The target was a DUF4426 domain-containing protein from Gammaproteobacteria, or possibly one domain of it.

Target sequence: MSKFFLVNLIASIMLFSLPSQAEQKAQLGNYEVHYVAFNSTFIPAEVAKIYGLQRSRYNGLINITVLDSKSANKTPVAVNISGTARNLIGNQKNLEFKEIREGESIYYIAELRHSNEETFRFKLTIDDGKSQQLLEFQQKFYVD

The site combined a β-sheet face with a neighbouring helix and loops. The starting design was a 68-residue minibinder that met it mainly through strands.

Starting binder: DSDVEVTVIQQGDQLIIKVREDDNDYLFIINEDEEEDEDGYYYANALIFTYKDGHVLMKAGRARVRLQ

Folding the sequences together gives this model.
């Protein structure tokens, strides 16, 4: 029995962590890169409108944050992010990342059209003007 | 007594936890392969949306979530 099955019976959330750090992360050169991909319907409609994102059960979002791992406070870094999403049968889509700045924070969000149970392999180049780093990960998307 | 709303959604290999508390919307995403730590918490990617002056502030970060 999976741990997620048990969670559906009882759910209570105790928030503990600070808002400036993400769990899913990669160390790439001098950068700590946080990444997550999820269905666009999970963000509030007001947020989607403000950032010009389409909420659709066929539209996924990829959120990337790049932090300077050598700084004491892991300062956000502005970068150029480019890359592709390739499904398991070889179809490839180019991703366009929007830079979002809120106060001191810098985030990157891209949209990705998908079918139900479609798995994409992401290959993203993170370029700070001096060097390039490659981020690779995989995510399966669902249509509900 | 609290005005906290929680919605739990399981979608494939992701457990999605949406929380509304005061002027904040939280989105926690726990991947199926995350393991519970020794204190009973799961690590999650979190997006926090704070509404302020007709503007939304988004933060992305790490959270530890305890499921009961």
């Amino acid at each position: 029995m999976s741990k997620f099955f048990l969670v559906n019976l009882i759910a209570s959330i105790m928030l503990f962590s600070l808002p400036s750090q993400a769990e899913q992360k990669a160390q790439l050169g001098n950068y700590e890169v946080h990444y997550v991909a999820f269905n666009s319907t999970f963000i509030p409609a007001e947020v989607a409108k403000i950032y010009g994102l389409q909420r659709s059960r066929y539209n996924g979002l990829i959120n990337i944050t790049v932090l300077d791992s050598k700084s004491a406070n892991k300062t956000p870094v502005a970068v150029n992010i480019s890359g592709t999403a390739r499904n398991l049968i070889g179809n490839q889509k180019n991703l366009e990342f929007k830079e979002i700045r809120e106060g001191e924070s810098i985030y990157y969000i891209a949209e990705l059209r998908h079918s139900n149970e479609e798995t994409f392999r992401f290959k993203l180049t993170i370029d700070d003007g001096k060097s390039q780093q490659l981020l690779e990960f995989q995510q399966k998307f669902y249509v509900d | 007594d609290s005005d906290v709303e929680v919605t739990v959604i399981q979608q494939g290999d992701q457990l999605i936890i949406k929380v509304r508390e005061d002027d904040n919307d939280y989105l926690f995403i726990i991947n199926e392969d995350e393991e519970e730590d020794e204190d009973g918490y799961y690590y999650a990617n979190a997006l926090i949306f704070t509404y302020k002056d007709g503007h939304v502030l988004m933060k992305a970060g790490r959270a530890r979530v305890r499921l009961q």

All structures and binding effects described here are computational predictions, not measurements. Each trial was compared with the reference, meaning the best design up to that point.

## Trial 1: position 27

With L to Y at position 27, predicted binding trailed that of the reference. The leucine had rested against target F38 and F42, whereas the variant could not be placed reliably. A larger, hydroxyl-bearing ring may have suited that nonpolar spot poorly.

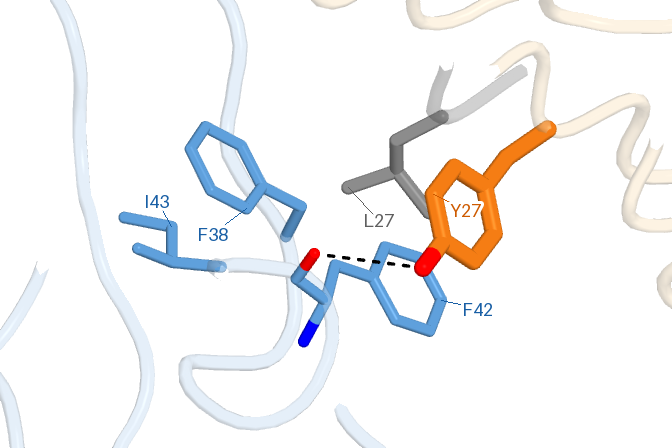
L to Y at position 27 near target F38, F42 and I43, with the old side chain gray, the new one orange and the target blue. In every panel, a dashed line is a polar contact in that particular model; a bond that most other predictions lack is treated as absent in the text.

## Trial 2: position 21

E to I at position 21 was neutral for predicted binding. The glutamate had only grazed target L15, and in a shifted pose the isoleucine found no lasting partner. The mutation was not kept.

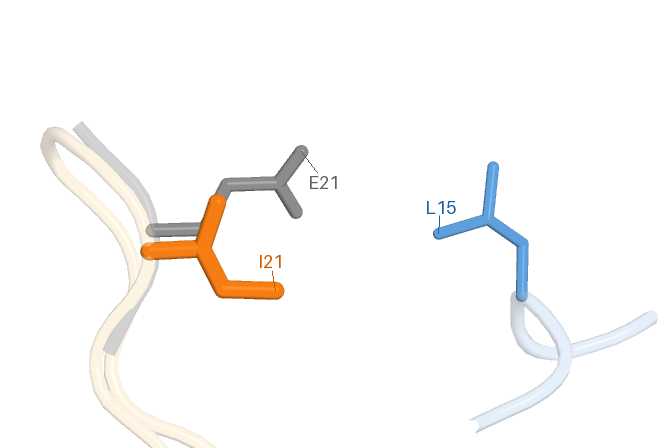
E to I at position 21, with target L15.

## Trial 3: position 62

The mutation was R to F at position 62, and the predicted outcome was a large improvement. The arginine had brushed target L18, A22 and E23, while the phenylalanine settled against target H34, plausibly a good ring-to-ring fit. The binder also moved, its Y43 hydrogen-bonding to that histidine and its M58 reaching target V47. This became the reference.

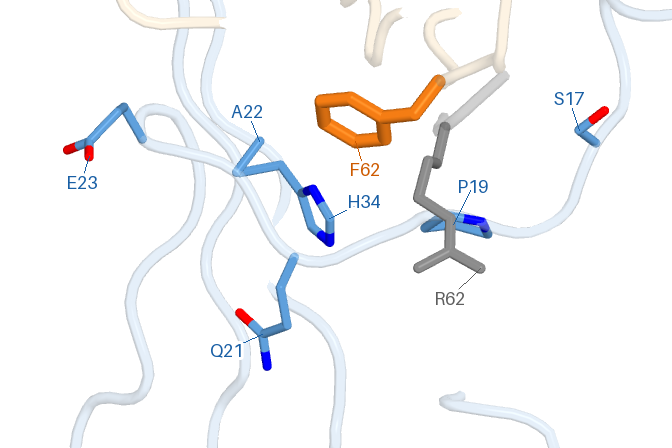
R to F at position 62, with target A22, E23 and H34.

## Trial 4: position 57

With L to K at position 57, predicted binding surpassed that of the reference, and the lysine was carried forward. The leucine had hardly reached target Y51 and E102, but the lysine lay against E102. A more polar neighbour probably suited that acid, although no salt bridge was seen.

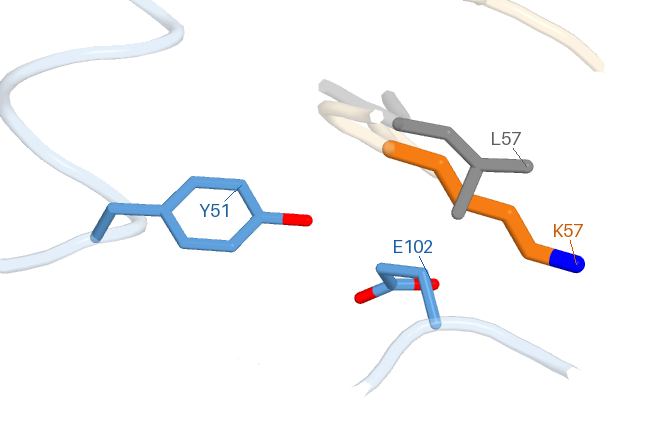
L to K at position 57, with target Y51 and E102.

## Trial 5: position 60

A to D at position 60 hurt predicted binding badly. The alanine had sat against target Y107. The aspartate kept that contact and added hydrogen bonds to target T65 and S105, but these presumably could not repay the cost of fitting a larger, charged group there.

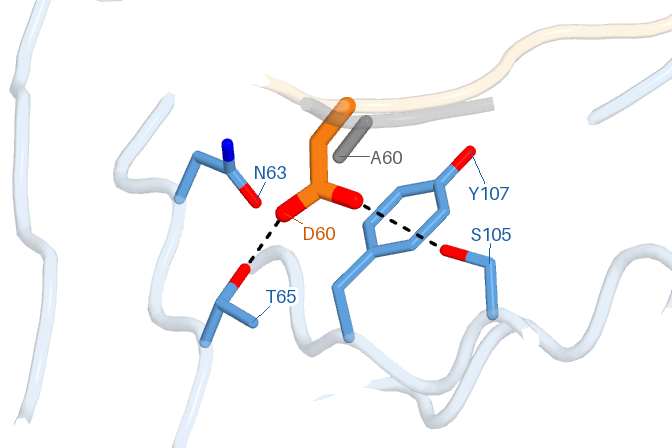
A to D at position 60, with target T65, S105 and Y107.

## Trial 6: position 66

Next came R to K at position 66, with essentially no change in predicted binding. Both basic side chains merely skimmed the target around N8 and L9, so little seemed to depend on them. The arginine stayed.

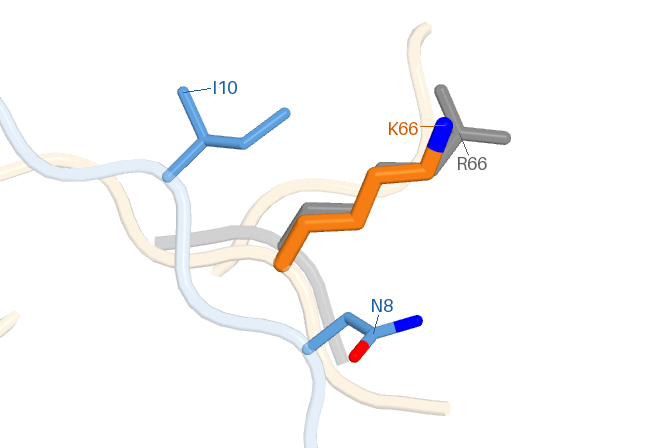
R to K at position 66, with target N8 and I10.

## Trial 7: positions 27 and 34

With L to D at position 27 and E to D at position 34, predicted binding fell far behind the reference. Binder D27 gave up the leucine's close contact with target F38 and F42. Binder D34 exchanged contacts with target K3 and A22 for a hydrogen bond to target Q24. Charge beside the phenylalanines was a likely liability, though the mutations were not separated.

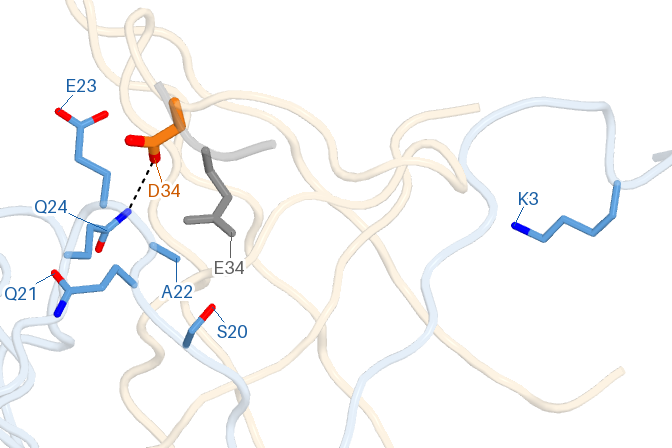
E to D at position 34, with target K3, A22 and Q24.

## Trial 8: positions 18 and 47

K to F at position 18 and L to F at position 47 together helped predicted binding. The lysine had scarcely met target F42, whereas binder F18 leaned on target P44. Binder F47 kept the leucine's contact with target F38 and extended to target V36 and N63. The pose adjusted, and both rings may have covered nonpolar surface more fully. The pair entered the reference.

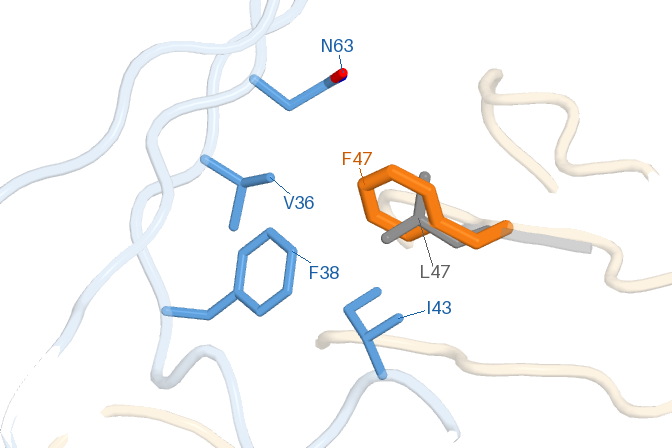
L to F at position 47, with target V36, F38 and N63.

## Trial 9: position 59

The mutation was K to N at position 59, and predicted binding was about unchanged. The asparagine lay against target E102 as the lysine had, suggesting that the positive charge was dispensable. The reference kept its lysine.

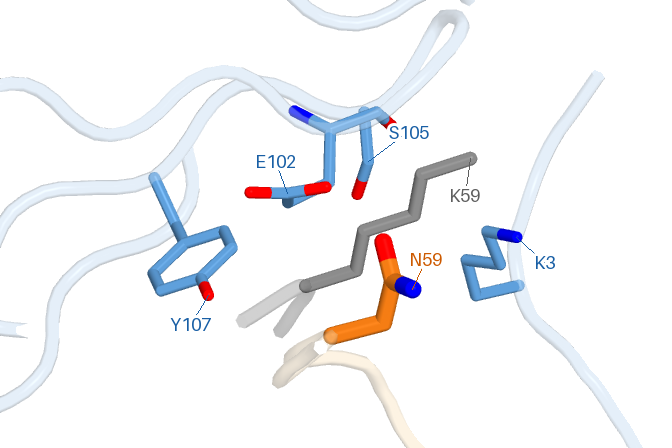
K to N at position 59, with target E102, S105 and Y107.

## Trial 10: position 59

With K to L at position 59, predicted binding resembled that of the reference, which again stood. Despite a shifted pose, the leucine also touched target E102, so even polarity appeared optional here.

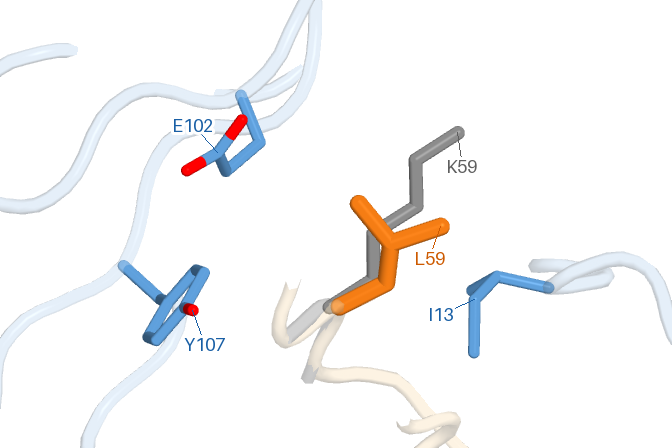
K to L at position 59, with target E102 and Y107 and the old binder superposed on the new pose.

## Trial 11: positions 34, 43 and 57

E to Q at position 34, Y to F at position 43 and K to T at position 57 jointly helped predicted binding, and all were kept. Binder Q34 nestled against target A22 and E23, where the glutamate had only grazed E23, perhaps because like charges repelled. Binder F43 lost the tyrosine's hydrogen bonds to target Q24 and H34 but lay along target E23, K25 and H34. Binder T57 still touched target E102 without needing a charge. The pose moved too, and this trial alone could not divide the credit.

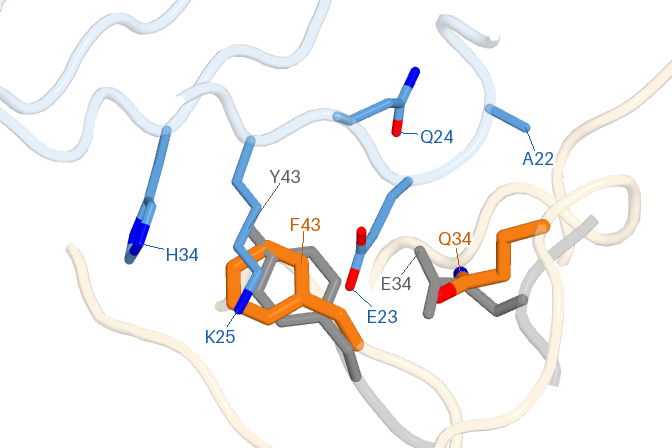
Y to F at position 43 and E to Q at position 34, with target A22, E23, K25 and H34.

## Trial 12: positions 43 and 51

The mutations were F to D at position 43 and Y to F at position 51, and predicted binding declined. Binder D43 lost the ring's hold on target E23, K25 and H34. Binder F51 added target P44 and E46 to the tyrosine's contact with target V47. The missing ring was the likelier cause, though the pose also changed.

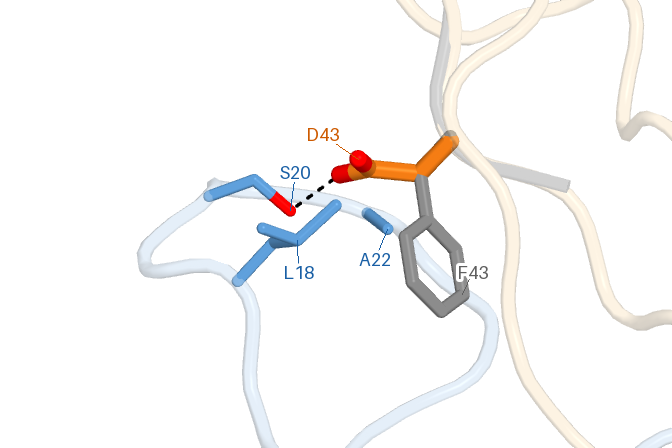
F to D at position 43, with target L18, S20 and A22 and the old binder superposed on the new pose.

## Trial 13: positions 33 and 49

With D to W at position 33 and F to V at position 49, predicted binding lagged far behind the reference. The aspartate had been marginal, near target A22, but the phenylalanine had covered target I43, P44 and V47. Neither replacement held a contact, and the binder shifted. Valine was probably too short for that patch, although the tryptophan may have shared the blame.

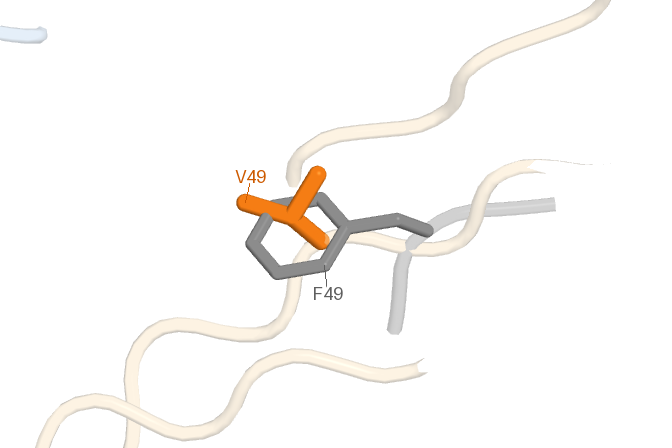
F to V at position 49, with the old binder superposed on the new pose and no target residue near enough to draw.

## Trial 14: positions 27 and 59

L to F at position 27 with K to R at position 59 hurt predicted binding. Binder F27 added target F38 and I43 to the leucine's contact with F42, and binder R59 added a hydrogen bond to the backbone of target E102. These gains did not explain the decline, but binder F18 left target P44, and binder Q34 and F43 left target E23. Given the earlier tolerance at position 59, bulk at position 27 was the stronger suspect.

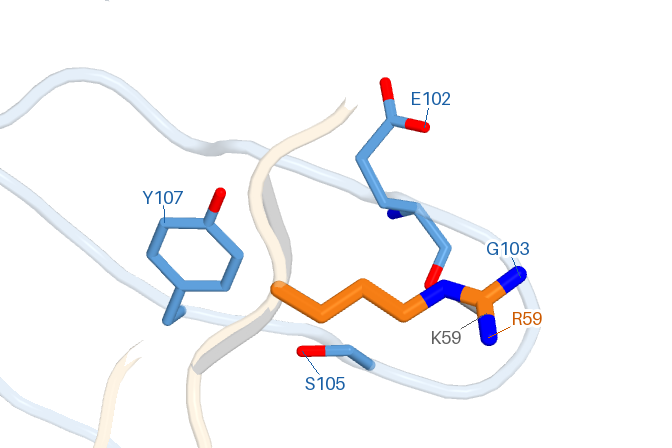
K to R at position 59, with target E102, S105 and Y107.

## Trial 15: position 14

The mutation was Q to S at position 14, and the predicted outcome was a decline. The glutamine had hydrogen-bonded to target Q139 and the backbone of target A37; serine, apparently too short, reached neither. As the pose shifted, binder Q11 and D13 also lost their hydrogen bonds to target N39 and Q139, respectively.

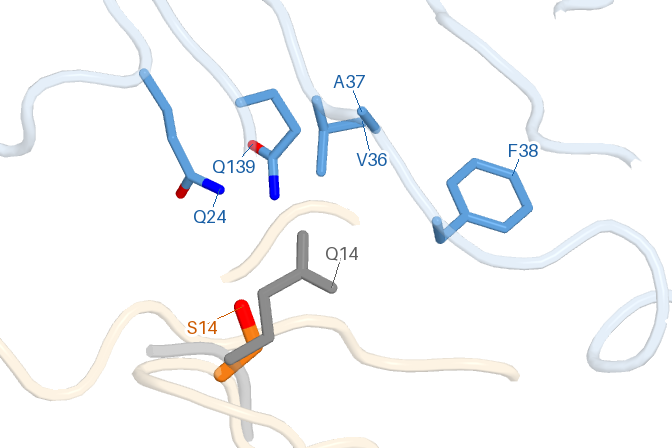
Q to S at position 14, with target A37 and Q139.

## Trial 16: position 34

With Q to E at position 34, predicted binding trailed that of the reference. The glutamate hydrogen-bonded to the backbone of target Q24 but abandoned target A22 and E23, and binder F43 slipped off target E23 and K25. This isolated reversal supported a neutral amide here, plausibly because it avoided repulsion from target E23.

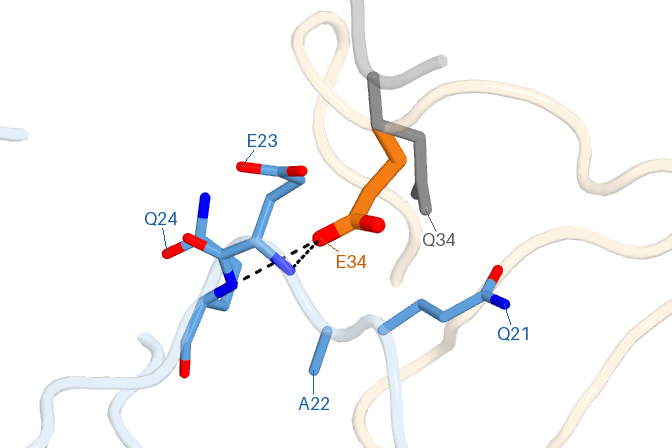
Q to E at position 34, with target A22, E23 and Q24 and the old binder superposed on the new pose.

## Trial 17: positions 14 and 60

Q to K at position 14 with A to L at position 60 hurt predicted binding severely. Binder K14 hydrogen-bonded to target Q24 and Q139 but lost target A37, and the bonds from binder Q11 and D13 disappeared again. Binder L60 still touched target Y107 but lost the alanine's backbone hydrogen bond to target S105. Either could have been responsible, as both positions had already proved sensitive.

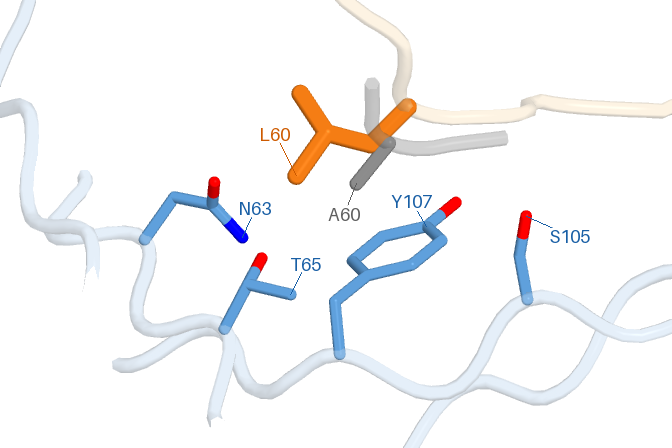
A to L at position 60, with target T65, S105 and Y107.

## Trial 18: positions 11 and 43

The mutations were Q to N at position 11 and F to T at position 43, and predicted binding declined. Binder N11 touched target F42 in place of the glutamine's hydrogen bond to target N39 and contact with target Y142. Binder T43 only brushed the region around target H34 that the ring had covered. The pose moved, and both shorter side chains probably lacked reach.

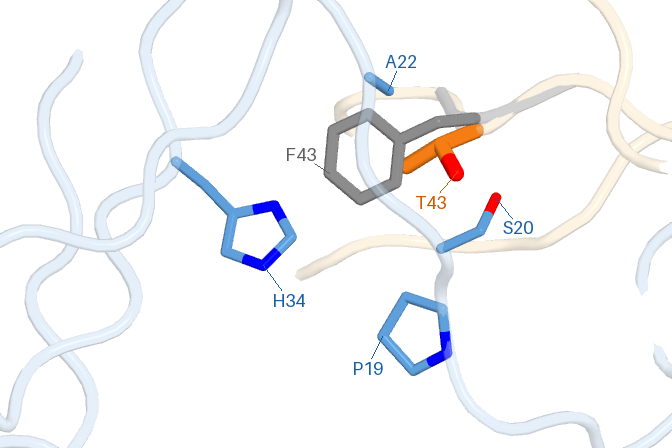
F to T at position 43, with target S20, A22 and H34 and the old binder superposed on the new pose.

## What the predictions favored

The best design was that of trial 11, with a confidently modelled interface and predicted binding far above the start. It carried phenylalanine at positions 18, 43, 47 and 62, glutamine at 34 and threonine at 57.

Final binder: DSDVEVTVIQQGDQLIIFVREDDNDYLFIINEDQEEDEDGYYFANAFIFTYKDGHVTMKAGFARVRLQ

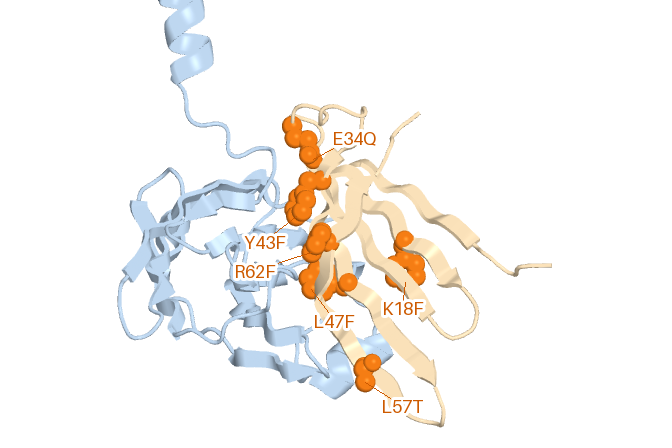
The final complex, with the target pale blue, the binder pale orange and side chains that differ from the start as orange spheres.

The predictions favored aromatic cover in several places: binder F47 over target V36 and F38, binder F18 and F49 around target P44, and binder F43 and F62 at target H34. Of these, only F62 was tested alone. Beside target F42, leucine at binder position 27 outperformed every variant carrying a ring or an acid there.

Among polar contacts, they favored glutamine at binder position 14, bridging target A37 and Q139, and at position 34, beside target E23, with weaker evidence for glutamine at 11. Near target E102, binder position 57 did well with lysine or threonine, and 59 was tolerant. Binder M58 and A60 made backbone hydrogen bonds around target Y107, where the small alanine was preferred.

The changes to avoid, by these predictions, were acids at binder positions 27, 34, 43 and 60, extra bulk at 27 and 60, and shorter side chains at 14, 43 and 49, even when the variant gained a hydrogen bond.